# Designing a minibinder for ferrous iron transport protein A

Our target is ferrous iron transport protein A from Actinomycetes: MSVLGVGARVVIRYRIEGGFTDALGNLTELDERFCTVATKRDEVRIDLSRVVATKGVPPPPTPRSRREAPDSGS

We start from this minibinder: SKSRKELFKEFLKRLEKAFDKYEVSKKLRKKVLKAIRKAYKKGYIVAASIYSPDGKTISLNMGDIDNATFVGSDAYVPDEEHPVEIFLFWFKPQ

Every structure and outcome here is an in silico prediction, based on how a model rates the interface, and none has been measured.

1. We begin with E85R, on the binder's fourth strand, and the predicted effect is strongly negative. In the starting design, E85 forms a salt bridge with R9 of the target. With arginine in its place, the model can no longer settle on how the proteins fit together, so we have no new contacts to inspect. The likely reason is charge: the substitution removes an attraction and sets one positive side chain opposite another. The starting design remains our template, the best design so far and the one on which the next mutant is built.

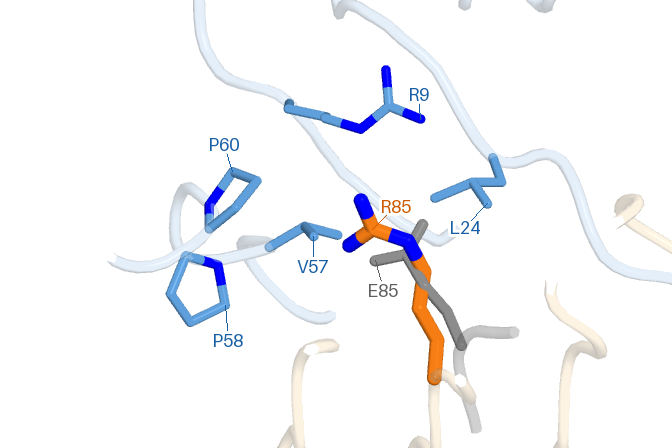
E85R near target residues R9, L24, V57, P58 and P60, with the old side chain in gray, the new one in orange and the target's residues in blue. In every panel, a dashed line is a polar contact in that particular model; some don't hold up in repeat predictions, and the text doesn't count them.

2. Next comes E81Y, in a binder loop, and this mutant is expected to be a stronger binder. Neither the glutamate nor the tyrosine keeps up any lasting contact with the target. We have traded a negative charge for an aromatic ring, but the contacts do not explain why that should help. The mutant becomes the template, and we carry Y81 forward.

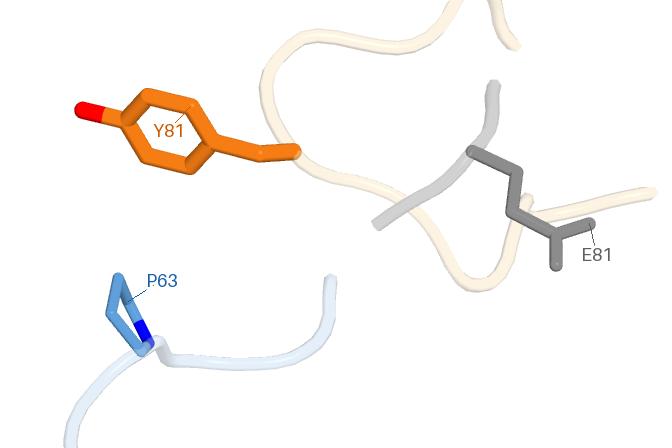
E81Y and target residue P63, with the old binder laid onto the new pose.

3. F87Q, back on the fourth strand, is predicted to be very harmful. The binder's F87 rests against V11, L24 and V57 of the target, which together make a hydrophobic patch well suited to a large, nonpolar ring. Glutamine is smaller and polar, and with it the model finds no reliable way to dock the binder. We can infer that covering this patch is central to the interface, and we keep the phenylalanine.

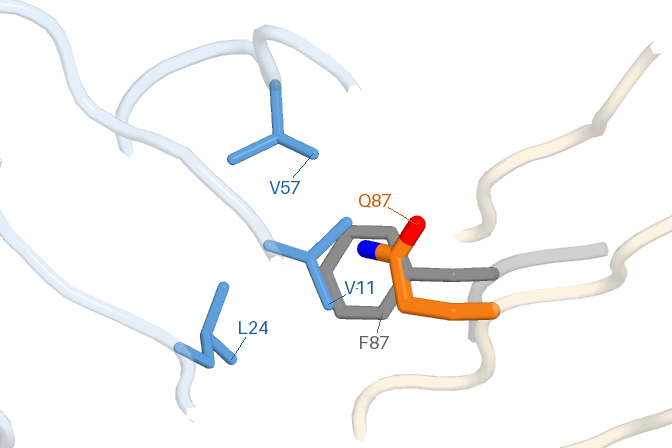
F87Q with target residues V11, L24 and V57.

4. On the first strand, Y51F brings a predicted gain. The binder's tyrosine lies against the target's D22 and L24 and hydrogen bonds to their backbone. Phenylalanine, which lacks the hydroxyl group, gives up those bonds, but it stays against both residues and also reaches the target's V11 and A23. A plausible reading is that a fully nonpolar ring sits more comfortably here. A hydroxyl has to shed water to enter an interface, and its new hydrogen bonds do not always repay that cost. F51 joins Y81 in the template.

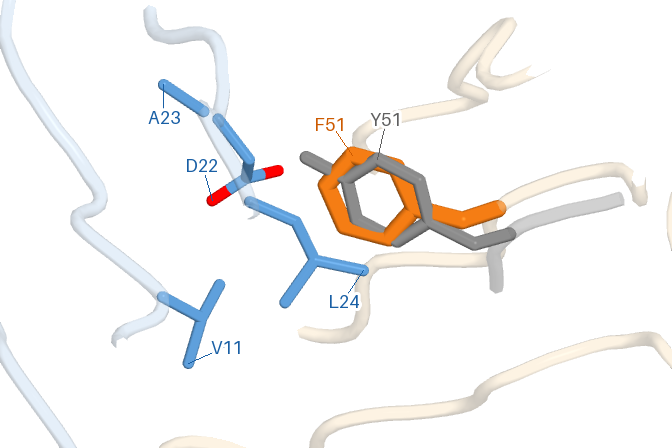
Y51F with target residues V11, D22, A23 and L24.

5. T57S, on the second strand, is predicted to be harmless, with no gain either. The binder's threonine only grazes T21 and D22 of the target, and serine, shorter by a methyl group, makes no consistent contact. Nearby, the binder's F51 loses touch with the target's V11 and A23. Since the outcome holds steady, it seems that neither the threonine nor those extra contacts of F51 contribute much. The template stays as it is.

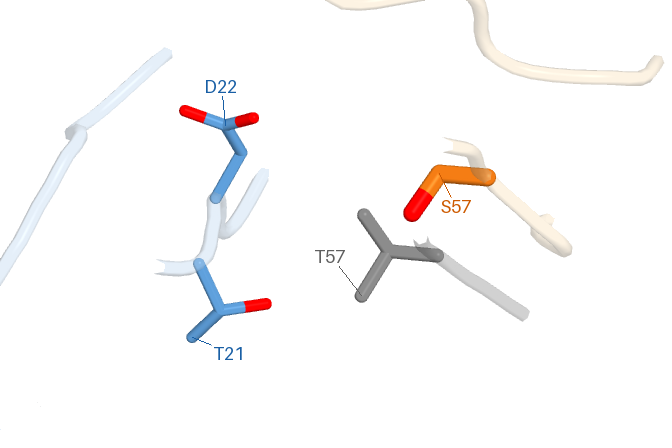
T57S with target residues T21 and D22.

6. With D54H, in the loop between the first two strands, the prediction is essentially unchanged. The binder's aspartate sits at the fringe of the target's K40 and R41, and histidine brushes the same residues just as lightly. You might expect a negative charge to be valuable near lysine and arginine. But this aspartate forms no salt bridge with either, which is probably why it is so easily replaced. We stay with D54.

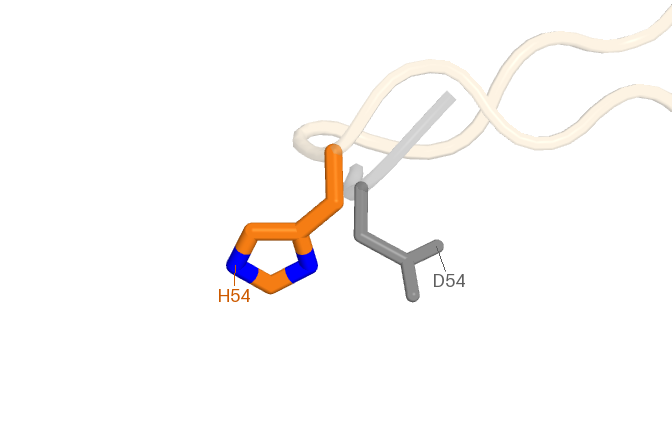
D54H, with no target residue close enough to be drawn.

7. F89M gives a predicted loss. The binder's F89 lies on the fourth strand, on the same face as F87, and presses against the target's V11, R13 and A53. Methionine holds on to R13 and A53 but no longer meets V11. It is still hydrophobic, so the trouble is more likely its shape: a slim, flexible chain does not cover the same surface as a broad, rigid ring. The substitution is dropped.

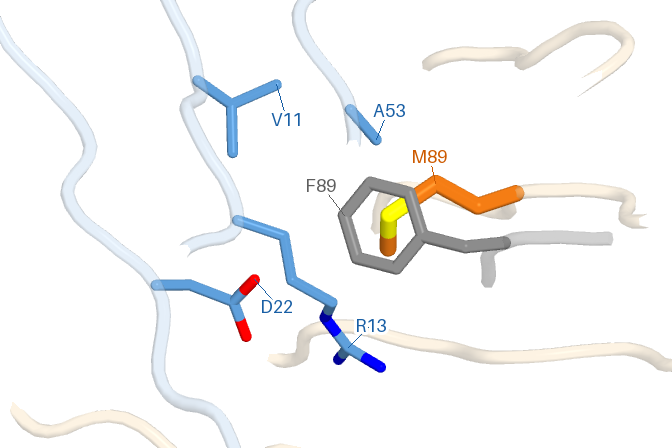
F89M with target residues V11, R13, D22 and A53.

8. For V77A, on the third strand, the predicted effect is neutral. The binder's valine leans on P58, in the proline-rich loop that follows the target's strands, while alanine is too short to maintain any contact. So here we lose a hydrophobic contact at no apparent cost. That suggests it is a peripheral one, far less important than those made by the binder's F87 and F89. The template keeps its valine.

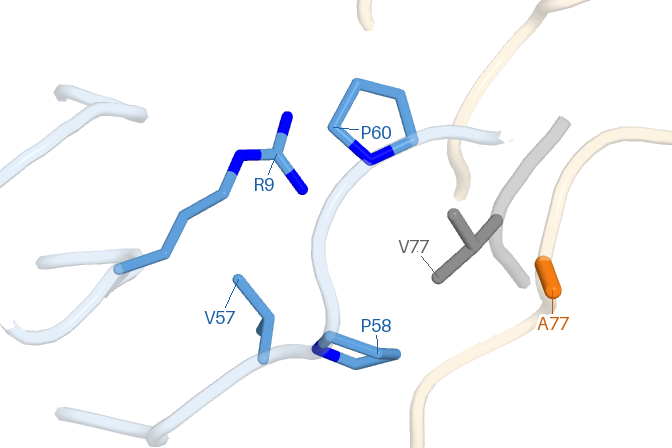
V77A with target residues R9, V57, P58 and P60.

9. We return to position 87 with F87E, and this mutant is expected to be a much weaker binder. The glutamate still touches the target's V11 and V57, and it even forms a salt bridge with the target's K55, but the contact with L24 is gone. Elsewhere, the binder's T57 comes to rest against D22, while its F51 loses A23 and its A75 loses K55. Notice that the new salt bridge does not rescue the design. As with glutamine, the likely problem is a polar group where the target offers a hydrophobic patch, so F87 stays.

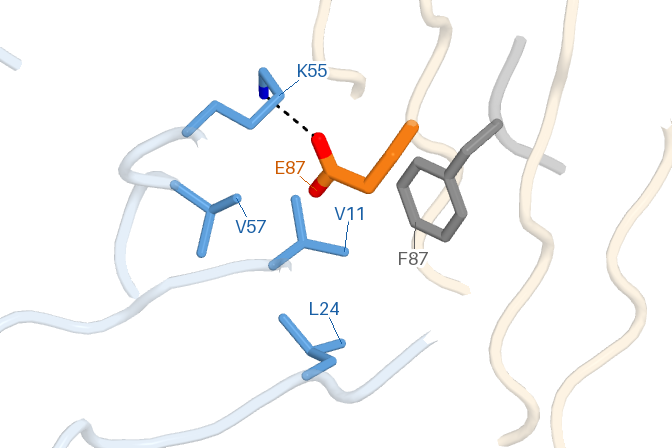
F87E with target residues V11, L24, K55 and V57.

10. V77P leaves predicted binding about where it was. Like alanine, proline gives up the contact that the binder's valine makes with the target's P58. Proline also restricts the backbone and lacks an amide hydrogen, which often makes it awkward in a strand. This position, just ahead of a loop, appears to tolerate that. With nothing gained, we again keep V77.

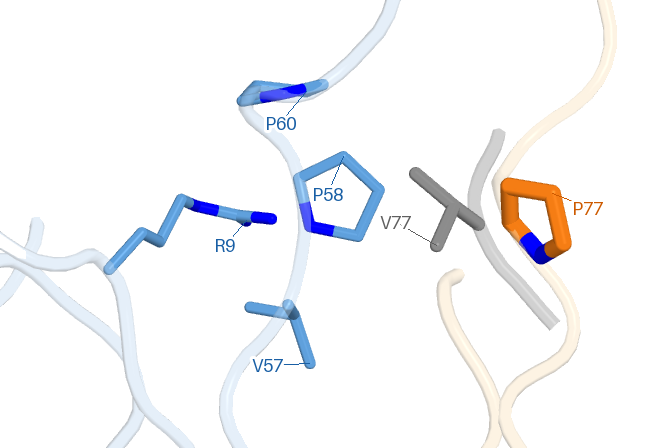
V77P with target residues R9, V57, P58 and P60.

11. In the adjoining binder loop, D79R is predicted to be neither helpful nor harmful. The aspartate has only a glancing contact with the target's P61, and the longer arginine skims both P61 and S65. Compare this with E85R, which also turns a negative side chain into a positive one. At position 79 there is no salt bridge to break, and that probably accounts for the difference. The template is unchanged.

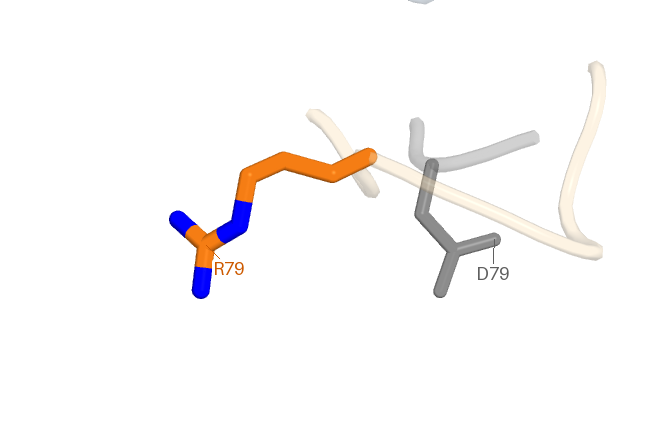
D79R, with the old binder laid onto the new pose and no target residue close enough to be drawn.

12. The predicted effect of F89L is negative. Leucine behaves as methionine does: it stays against the target's R13 and A53 and loses the contact that phenylalanine makes with V11. A branched side chain and an unbranched one have now fallen short in the same way. The inference is that being hydrophobic is not enough at this position, and that it takes the breadth of the ring to span the site. We retain F89.

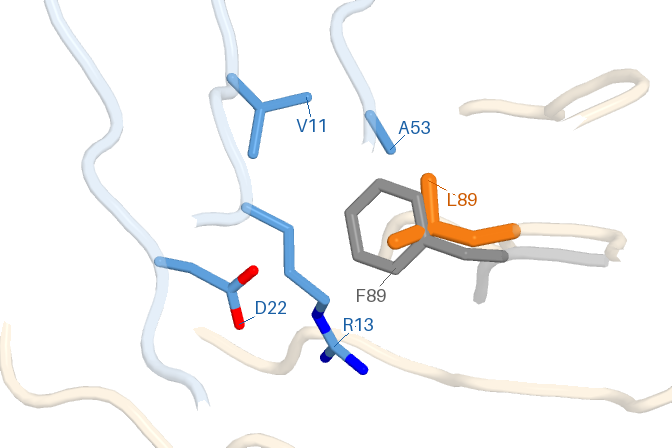
F89L with target residues V11, R13, D22 and A53.

13. E85K produces a large predicted loss. In the current template, the binder's E85 pairs with the target's R9 and also lies against L24. With lysine, as with arginine, the model has no dependable arrangement for the complex. Both results fit the idea that this position needs to complement the charge of R9. Because both replacements are positive, though, we cannot separate the cost of losing the salt bridge from the cost of adding repulsion. E85 remains.

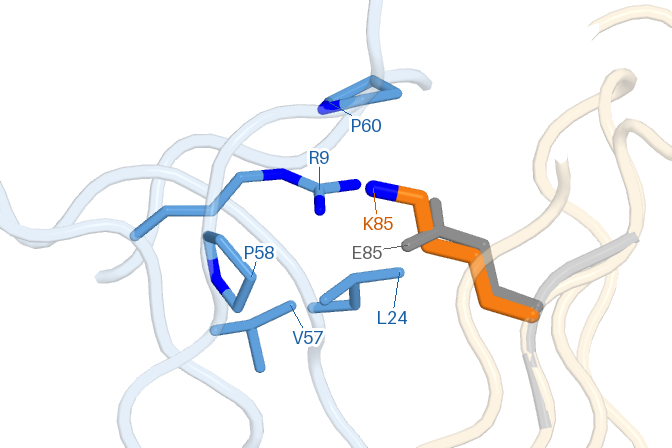
E85K with target residues R9, L24, V57, P58 and P60, the mutant laid onto the earlier design's pose.

14. T57H, on the second strand, is predicted to be helpful. Where the binder's threonine hardly reaches the target, histidine hydrogen bonds to T21 and to the backbone of D22. Its ring extends farther than threonine or serine and carries nitrogens that can donate or accept hydrogen bonds, which probably suits this polar stretch of target strand. The binder's F51 loses its contacts with V11 and A23, again suggesting that they are dispensable. This mutant is our new template, carrying F51, H57 and Y81.

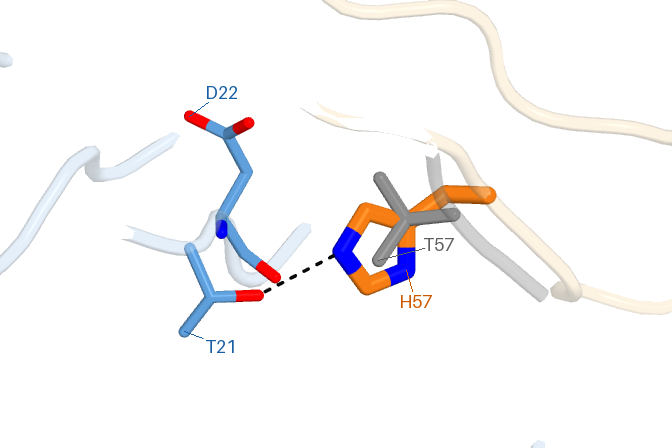
T57H with target residues T21 and D22.

15. Y81E restores the original loop residue, and the mutant is expected to bind about as well as the template. As before, neither side chain has a persistent contact with the target. So the tyrosine that comes with a predicted gain in the starting design makes no clear difference once F51 and H57 are present. Its benefit may depend on the rest of the sequence, or may never have been robust, and the contacts cannot tell us which. Y81 stays, since reverting offers no advantage.

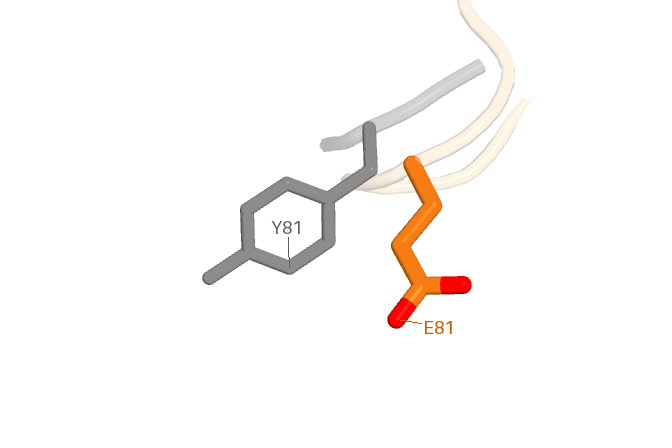
Y81E, with no target residue close enough to be drawn.

16. S49A, on the first strand, has no appreciable predicted effect. In the starting design, the binder's S49 hydrogen bonds to the target's R13 and D22, but in the present template it simply sits against D22. Alanine does the same, and the binder's H57 settles against D22 as well. The hydroxyl therefore seems unnecessary in this setting, where either small side chain fits. We leave the serine in place.

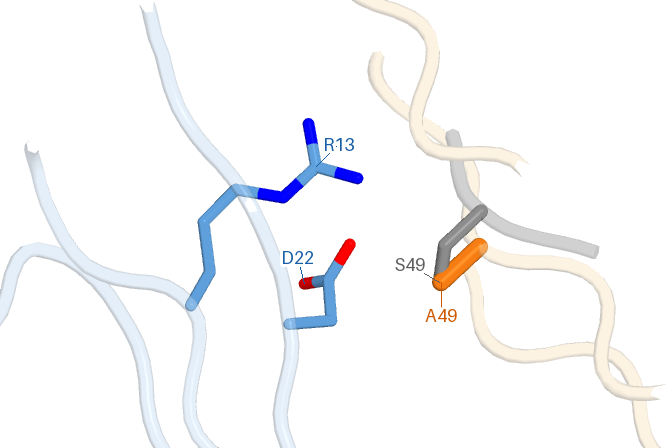
S49A with target residues R13 and D22.

17. With H57L, we expect a weaker binder. Leucine lies against the target's D22, but it cannot make histidine's hydrogen bonds to T21 and the D22 backbone. There are gains elsewhere: the binder's S49 recovers its hydrogen bonds to R13 and D22, and its F51 touches V11 again. These evidently fail to compensate. Leucine is roughly as large as histidine, so the comparison suggests that histidine earns its place through hydrogen bonding more than bulk. We keep H57.

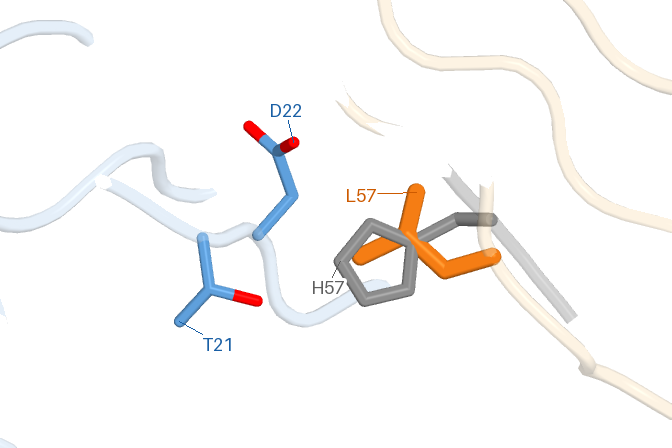
H57L with target residues T21 and D22.

18. F51W is predicted to be harmless, though no improvement. Tryptophan preserves the contacts of the binder's phenylalanine with the target's D22 and L24, and adds A23. Around it, the binder's S49 switches from resting against D22 to hydrogen bonding with it, and H57 moves up against the same residue. There appears to be room for a larger aromatic ring, but the extra surface brings no predicted benefit. The template keeps F51.

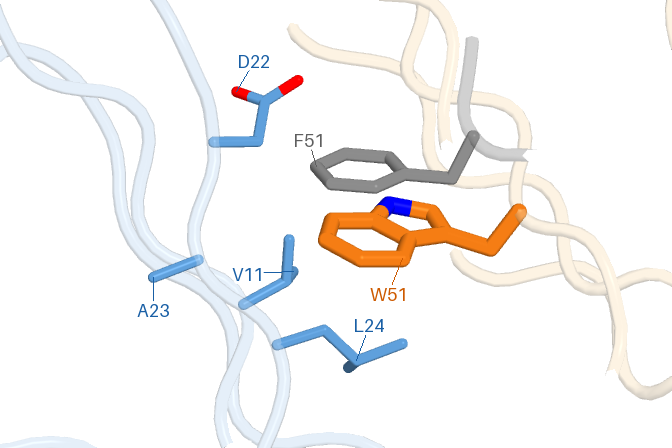
F51W with target residues V11, D22, A23 and L24.

The best design overall is the template from mutant 14, which combines Y51F, T57H and E81Y. It is predicted to be a much stronger binder than the starting design, and the model is confident about its interface. Here is its sequence: SKSRKELFKEFLKRLEKAFDKYEVSKKLRKKVLKAIRKAYKKGYIVAASIFSPDGKHISLNMGDIDNATFVGSDAYVPDEYHPVEIFLFWFKPQ

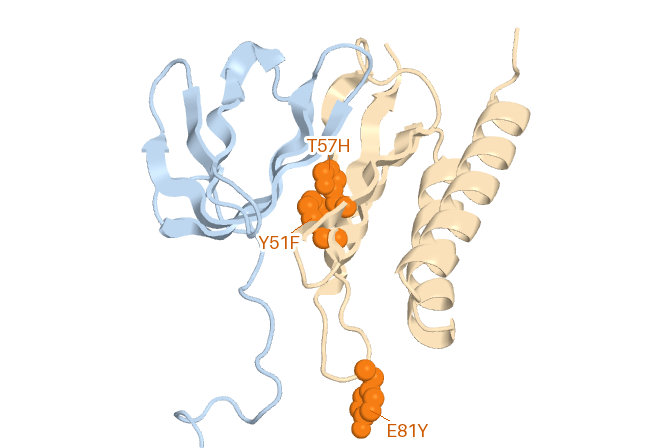
The whole final complex, with the target in pale blue, the binder in pale orange and the side chains that differ from the start as orange spheres.

So what does this target want from a binder? The predictions favor, above all, aromatic cover for its hydrophobic strand surface, alongside a matched charge. Binder position 87 does best with phenylalanine over the target's V11, L24 and V57, and position 89 with phenylalanine across V11, R13 and A53. Position 85 favors glutamate opposite the target's R9.

Around the target's T21 to L24, the predictions favor a mix of chemistries. Binder position 51 prefers phenylalanine to tyrosine and accepts tryptophan, while position 57 prefers histidine, which can hydrogen bond to T21 and the D22 backbone. The modelled interface also includes hydrogen bonds from the binder's A48, L60 and N61 to the target's R13, another from S59 to D22, and a salt bridge from D66 to R15, although no mutant tests these.

Binder positions 49, 54, 77 and 79 tolerate the substitutions tried, and the case for tyrosine at 81 is uncertain. What the predictions warn against is a positive charge at 85, a polar or acidic side chain at 87, an aliphatic replacement for the ring at 89, and trading the hydrogen bonds at 57 for nonpolar bulk.